Tuning a nanobody against a LysR-type helix-turn-helix domain

An arginine projected from a short strand of the target and met a glutamate in the nanobody's CDR2. Around it lay a second strand, a proline-bearing loop and the start of a helix, which together formed the site on an HTH lysR-type domain-containing protein from Saccharospirillaceae. Nothing was measured at the bench: every structure and every outcome here was computed.

Target sequence: MIDLNLYRVFDAVYRERNLTLAGRRLGVSQPAVSNALGRLRSHYNDPLFIRRGREMRPTALAERIVPTVQQALMMLGETLEPGR

Starting nanobody: QVQLAETGGGLVQPGGARTLSCAASESSMSDLILGWYRQAPGKPRELVAEISTIGITFYGDSLKGRFTISRDNAANTVNLQMNNLAPEDTALYYCNAVEWEDDYIPEYWGQGTQVTVSS

Predicted complex (target, then binder):
């Protein structure tokens, strides 16, 4: 149902607090990051990140889901490591 | 647009408790993300707590579970219950509201209410 790649964008924005830097981390353009964030916002009915000056501040809902999102990404990433 | 007014500040003894309240005029809070911030003398403003439109809460790192944010949409208020207050909690406390409508996310701030914990 939901495109799971959106969560890679969520994590990058959370870590970088900046849409351009998030794009650089992922190897995609800032408009692609902005589009993905818009899709996530629609799924959660929450802005997830709010612009404050040059930084994107996470909302309470974003902060609530971060640990679960990051753990899920880590677990999937573990399937790619040699010797697992 | 949204006008916010804080109440409940004042002088408190260490270990004491206090509830701050923030009321909106001319607008309903039910569709707003609401929060409390504080600014101690000589320090930057910091997040104390935020509550989403559906009640999901988040707290700043320095609070150690002593503070509770709640919203009362019927009373059109957002409250901050503060327990076990210490001199380090002395600050000007601000109410914050965030409106989200498509690509526009305006924020509103109250004037602040002073909480002073005697040393």
């Amino acid at each position: 149902m939901i495109d799971l790649n959106l969560y890679r964008v969520f994590d990058a924005v959370y870590r970088e607090r900046n849409l351009t830097l998030a794009g650089r981390r992922l190897g995609v353009s800032q408009p692609a990051v902005s589009n993905a964030l818009g899709r996530l916002r629609s799924h959660y009915n929450d802005p997830l990140f709010i612009r404050r000056g040059r930084e994107m501040r996470p909302t309470a809902l974003a902060e609530r889901i971060v640990p679960t999102v990051q753990q899920a990404l880590m677990m999937l990433g573990e399937t790619l490591e040699p010797g697992r | 647009q949204v006008q916010l007014a804080e109440t409940g500040g004042g002088l408190v003894q260490p270990g004491g408790a206090r509830t701050l309240s923030c009321a909106a005029s001319e607008s309903s809070m039910s569709d707003l993300i609401l929060g409390w911030y504080r600014q101690a003398p000589g320090k930057p403003r910091e997040l104390v707590a935020e509550i989403s439109t559906i009640g999901i809460t988040f707290y700043g790192d320095s609070l150690k579970g002593r503070f509770t944010i709640s919203r009362d949409n019927a009373a059109n208020t957002v409250n901050l219950q503060m327990n076990n207050l210490a001199p380090e909690d002395t600050a000007l406390y601000y109410c914050n509201a965030v409106e989200w409508e498509d690509d526009y996310i305006p924020e509103y701030w109250g004037q602040g209410t002073q909480v002073t914990v005697s040393s």

Residues are numbered sequentially along each chain, without an antibody numbering scheme. Each design made one substitution in the template, meaning the best design up to that point.

The first design was W100P. In CDR3, the binder's Trp100 lay against target Arg41 and the loop residues Asn45, Asp46 and Pro47. Predicted affinity was severely compromised. No reliable pose emerged, but proline both removes the broad indole and restricts the backbone, which may have distorted CDR3.

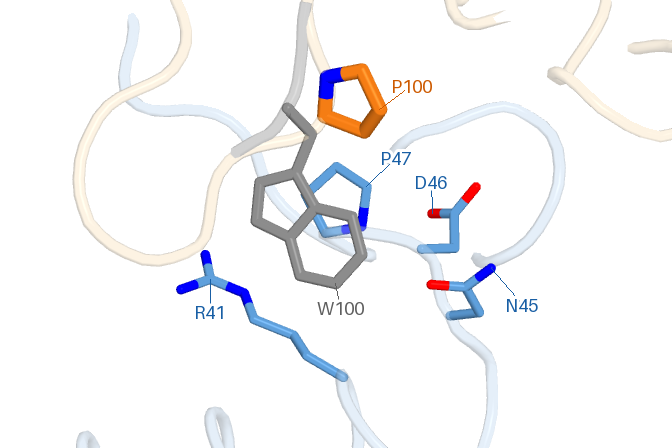
W100P laid onto the template's pose, with the old side chain gray, the new one orange, and target Arg41, Asn45, Asp46 and Pro47 blue. The close-ups each come from a single predicted structure, whose polar contacts are dashed; some don't hold up in repeat predictions, and the text doesn't count them.

N96A changed an asparagine at the base of CDR3 that only grazed target Arg52. Afterwards the binder showed a loss in computed affinity relative to the template. Its placement became uncertain, and so faint an original contact did not explain why.

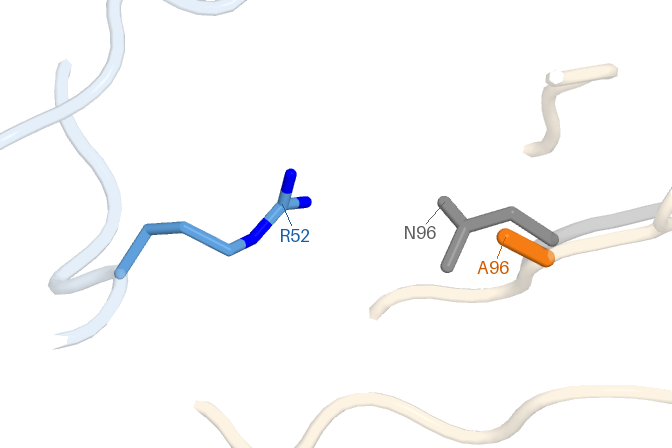
N96A beside target Arg52.

I105L moved a side-chain branch in CDR3, where the isoleucine rested on target Ile50. In this binder it was a setback for predicted binding. The complex could not be modelled with confidence; since the two residues are similarly hydrophobic, shape may have mattered in this setting.

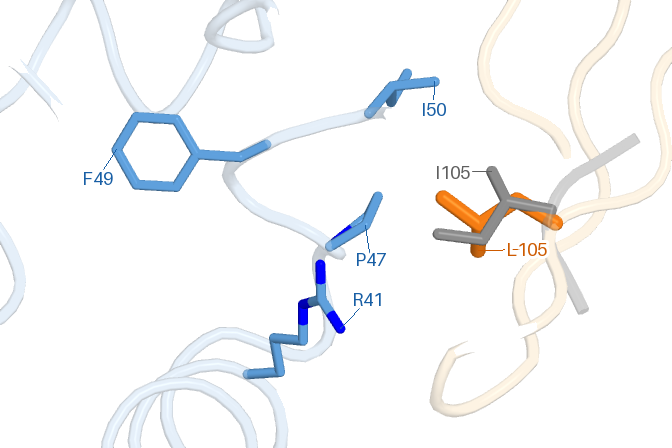
I105L with target Arg41, Pro47, Phe49 and Ile50.

F58W enlarged a CDR2 ring that sat against Ala60 and Glu63 of the target helix. Swapped into the template, it boosted modelled binding and was carried forward. Tryptophan kept the same partners, while the binder's Glu107 stopped packing against target Arg52. The larger ring perhaps covered the helix better, though no new contact accounted for the gain.

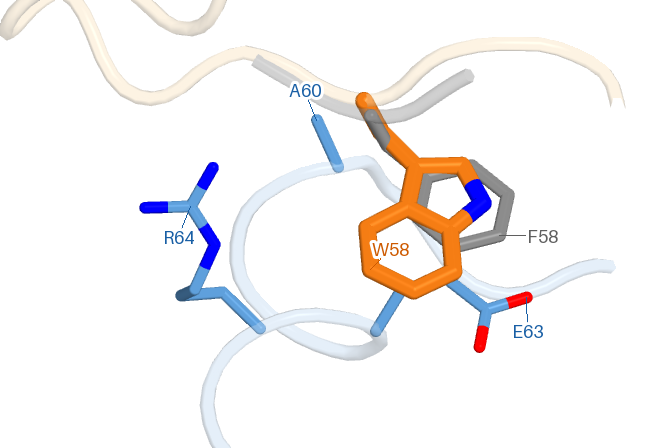
F58W with target Ala60, Glu63 and Arg64.

I105L was then made in the Trp58 template, where the binder's Ile105 still leaned on target Ile50. The target was predicted to be bound far worse than by the template. Again there was no dependable pose, so the gain in CDR2 had apparently done nothing to accommodate leucine.

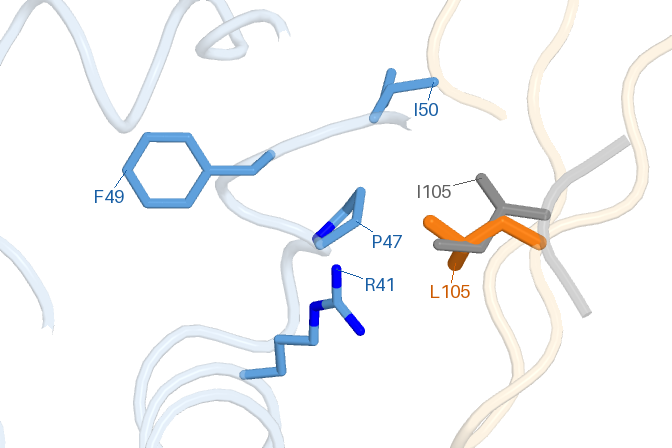
I105L near target Arg41, Pro47, Phe49 and Ile50.

W100S put a small hydroxyl side chain in place of the indole spanning target Arg41, Asn45, Asp46 and Pro47. Computed affinity was compromised. Serine hydrogen-bonded to Asn45 and touched Asp46, but reached neither Arg41 nor Pro47. The binder's Ile105 shifted from target Ile50 to Arg41, its Leu47 met target Arg57, and its Tyr37 lost packing with target Arg52. The hydrogen bond probably did not repay the lost coverage of the loop.

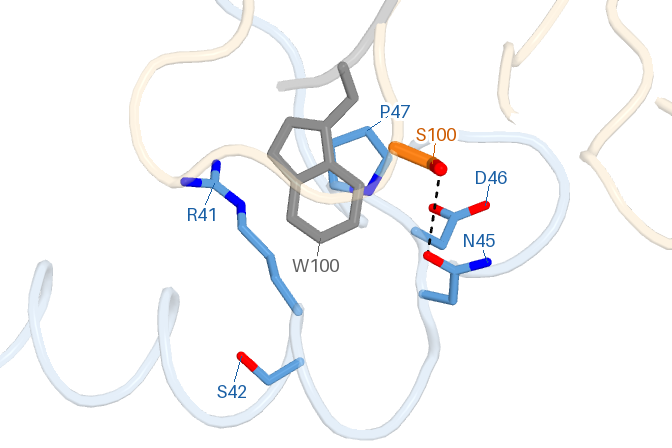
W100S with target Arg41, Asn45, Asp46 and Pro47.

E50D shortened the CDR2 glutamate that formed a salt bridge with target Arg57 and lay against target Ala60, hydrogen-bonding to its backbone. After this substitution, the binder showed a large loss in predicted affinity. It could not be placed reliably. With the charge unchanged, the likely problem was the reach lost with one methylene.

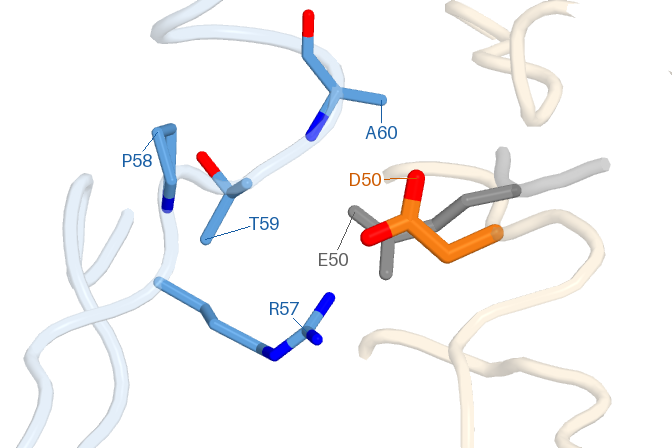
E50D with target Arg57, Pro58, Thr59 and Ala60.

W100P came up again, now alongside Trp58, removing the same indole from target Arg41 and the Asn45 to Pro47 loop. It was a major setback for modelled binding. The pose was once more unresolved, suggesting that proline suited this CDR3 position poorly with either ring at position 58.

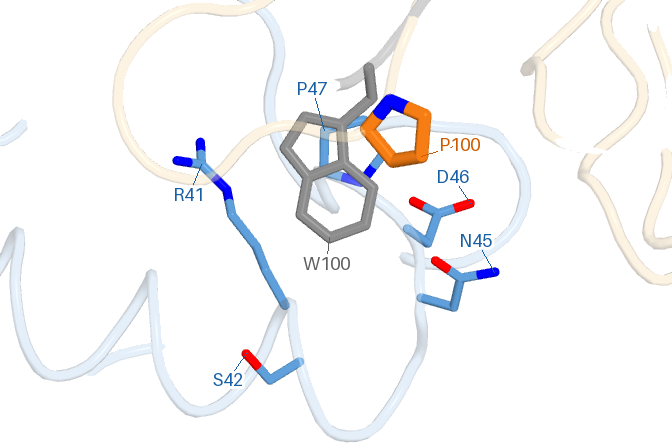
W100P near target Arg41, Ser42, Asn45, Asp46 and Pro47.

I56K introduced a positive charge in CDR2, where the isoleucine lay along target Arg64. In the template, it sharply impaired predicted binding. There was no trustworthy pose to inspect, but a hydrophobic side chain can lie against an arginine's aliphatic stem, whereas lysine would plausibly be repelled by its charged tip.

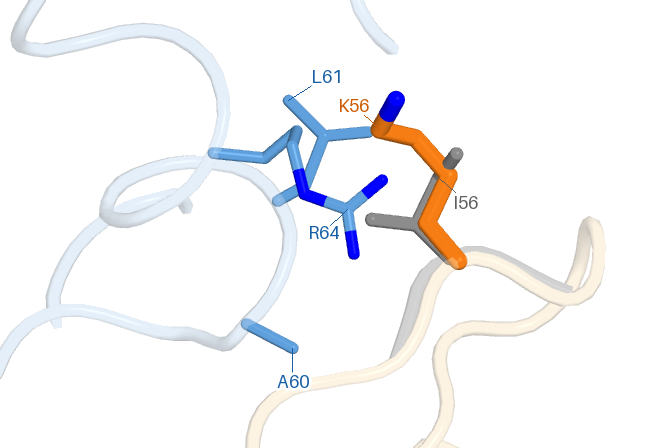
I56K laid onto the template's pose, with target Ala60, Leu61 and Arg64.

W100M offered a flexible, nonpolar chain in place of the ring contacting target Arg41, Asn45, Asp46 and Pro47. The target was expected to be bound about as well as by the template, which was retained. Methionine kept all those partners, implying that aromaticity was dispensable. Elsewhere, the binder's Ile56 gained target Ala60, while its Tyr37 and Ile105 lost packing with target Arg52 and Ile50, respectively.

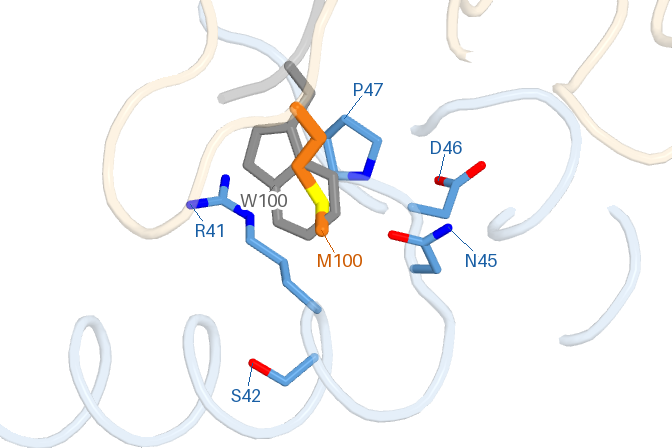
W100M with target Arg41, Asn45, Asp46 and Pro47.

W58R placed a cation where the binder's tryptophan covered target Ala60 and Glu63. Predicted affinity was essentially unaltered, and tryptophan stayed. Arginine preserved the packing, formed a salt bridge with Glu63 and hydrogen-bonded to the backbone of target Pro58; the binder's Ile56 also picked up Ala60. However, the new charge sat close to target Arg57, and that repulsion may have cancelled the gains.

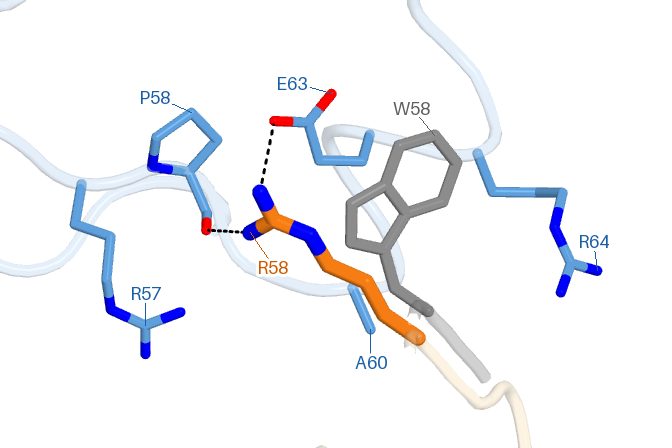
W58R with target Arg57, Pro58, Ala60 and Glu63.

W100N set a small amide where the indole had met target Arg41 and the neighbouring loop. The binder showed rough parity with the template in computed affinity, and the change was not kept. Asparagine hydrogen-bonded to the Arg41 backbone and rested against target Asp46 and Pro47. The binder's Leu47, Ile56 and Ile105 gained target Arg57, Ala60 and Arg41, respectively, while its Tyr37 lost packing with target Arg52. Like methionine and unlike serine, asparagine still reached Arg41 and Pro47, which may be why it sufficed.

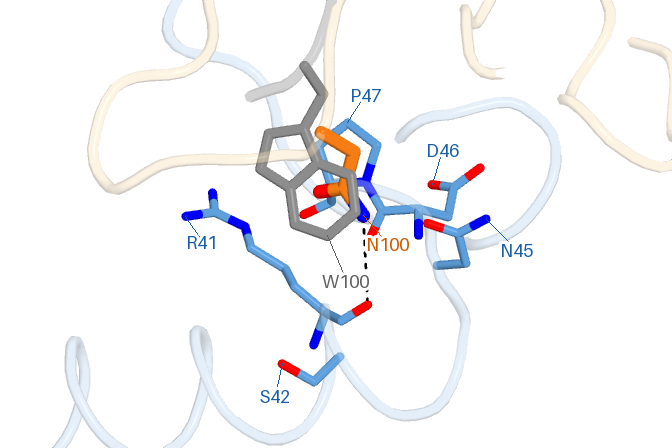
W100N with target Arg41, Asn45, Asp46 and Pro47.

I33L reshaped the CDR1 side chain that sat on target Pro47. It was a large improvement for predicted binding, and this design became the template. Leucine held Pro47 and also reached target Thr59. The binder's Thr53 now hydrogen-bonded to the backbone of target Asn45, its Ile54 met target Leu61, and its Asp102 backbone hydrogen-bonded to target Arg41, although its Tyr37 lost packing with target Arg52. Moving the branch outward seems to have let all three CDRs settle more closely.

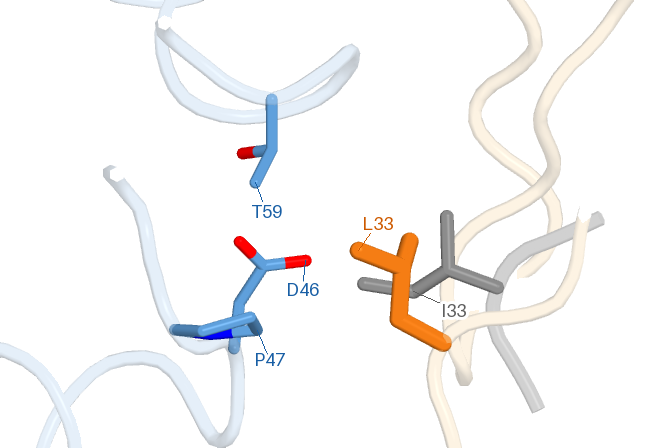
I33L with target Asp46, Pro47 and Thr59.

I105L was next made in the Leu33 template, where the isoleucine touched both Arg41 and Ile50 of the target. The target was predicted to be bound about as well as before, and isoleucine was retained. Leucine kept both contacts, while the binder's Ile54 came off target Leu61. A better-seated interface could perhaps absorb a change of shape that the earlier templates could not.

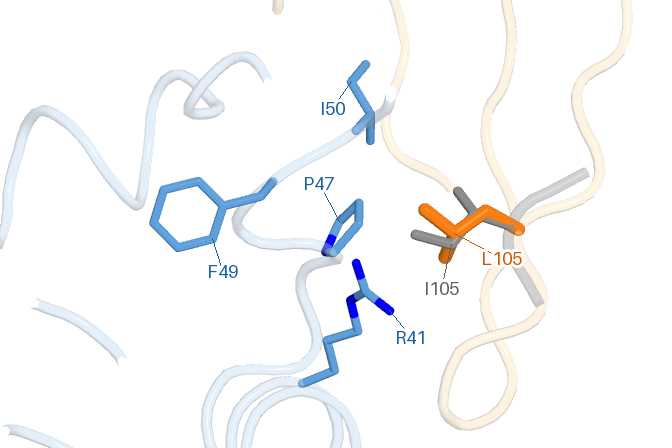
I105L among target Arg41, Pro47, Phe49 and Ile50.

T57P replaced a CDR2 threonine that by now only brushed target Ala60 and Arg64. Modelled affinity was about unaltered, and the template stood. Proline made the same glancing contacts, while the binder's Ile54 and Ile105 lost target Leu61 and Arg41, respectively. Presumably the threonine contributed little and the backbone here could accept a ring.

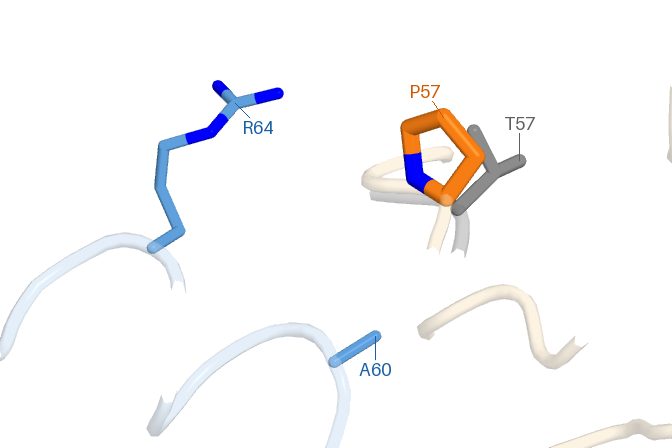
T57P with target Ala60 and Arg64.

E50T removed the binder's carboxylate from target Arg57 and the Ala60 backbone, shortening a side chain that also lay against target Thr59. The binder then showed a steep loss in predicted affinity. No convincing pose was found, consistent with a short, neutral residue being unable to replace those interactions.

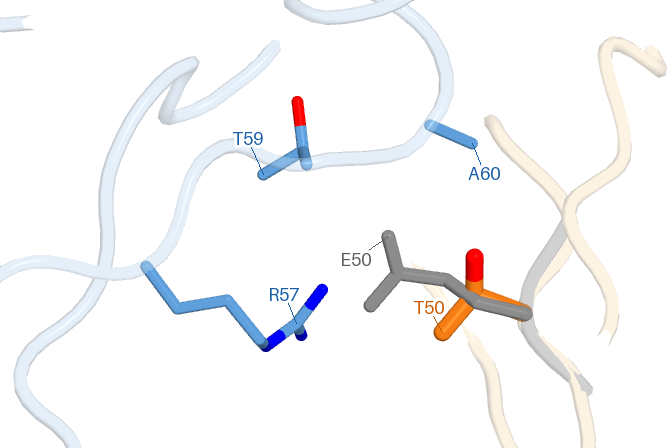
E50T laid onto the template's pose, with target Arg57, Thr59 and Ala60.

E50D, in the Leu33 template, trimmed the same glutamate linking target Arg57, Thr59 and Ala60. It was a severe setback for computed binding. This time there was a pose to read: aspartate kept the Arg57 salt bridge but lost the Thr59 packing and the hydrogen bond to Ala60. Charge alone was apparently insufficient without the length to reach the start of the helix.

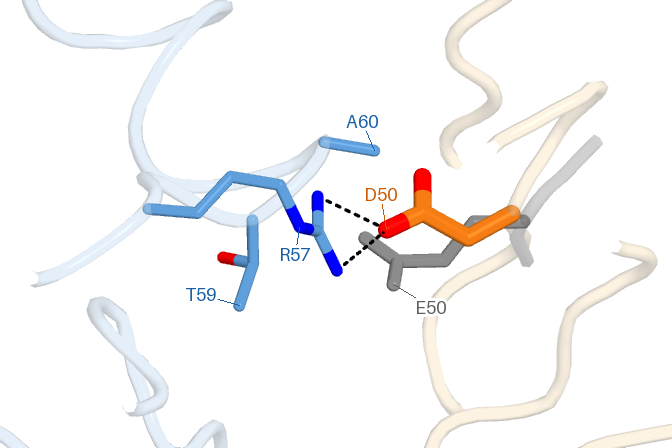
E50D near target Arg57, Thr59 and Ala60.

W58L put a smaller aliphatic side chain in place of the CDR2 indole, which in this template rested only on target Ala60. Swapped in, it boosted predicted binding and was kept. Leucine touched both Ala60 and Glu63 of the target, although the binder's Ile54 lost target Leu61 and its Trp100 lost target Arg41. Since tryptophan had earlier outdone phenylalanine, the fit to the helix in each template probably mattered more than size itself.

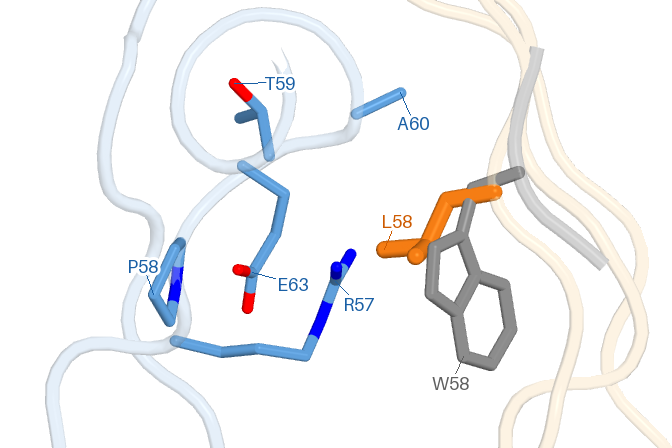
W58L with target Arg57, Pro58, Thr59, Ala60 and Glu63.

That design was the best overall. It differed from the starting nanobody by I33L+F58L, position 58 having passed through tryptophan. Its predicted binding was far better than at the start, and its interface was modelled with confidence.

Final nanobody: QVQLAETGGGLVQPGGARTLSCAASESSMSDLLLGWYRQAPGKPRELVAEISTIGITLYGDSLKGRFTISRDNAANTVNLQMNNLAPEDTALYYCNAVEWEDDYIPEYWGQGTQVTVSS

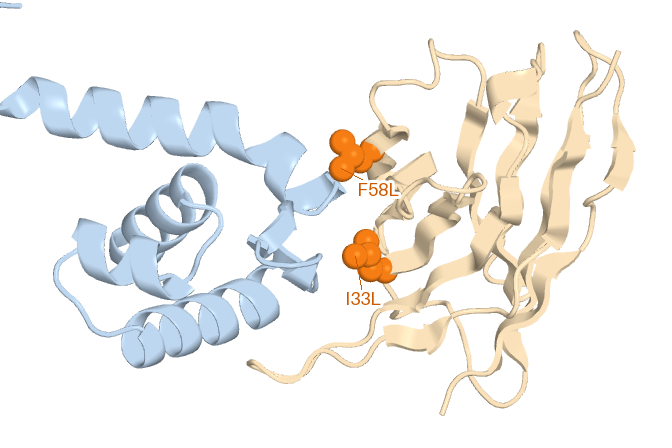
The whole final complex, with the target pale blue, the binder pale orange and the side chains changed by I33L+F58L as orange spheres.

Above all, the predictions favored a glutamate at binder position 50, long enough to pair with target Arg57 while hydrogen-bonding to the Ala60 backbone. Around it they favored aliphatic side chains: leucine at 33 spanning target Pro47 and Thr59, leucine at 58 against target Ala60 and Glu63, and isoleucine at 56 along target Ala60, Leu61 and Arg64. Binder position 100 did best with a side chain that covered the target loop as far as Pro47, and tryptophan, methionine and asparagine served about equally where they were compared. In the final model, the binder's Tyr37 and Glu107 also engaged target Arg52, and its Val98 lay on target Ile50, though none of these was varied.

The predictions disfavored shortening or neutralizing the binder's Glu50, placing lysine at 56 beside target Arg64, putting proline or serine at 100, and replacing Asn96 with alanine. Isoleucine was the safer choice at binder position 105, where leucine was tolerated only once Leu33 was in place.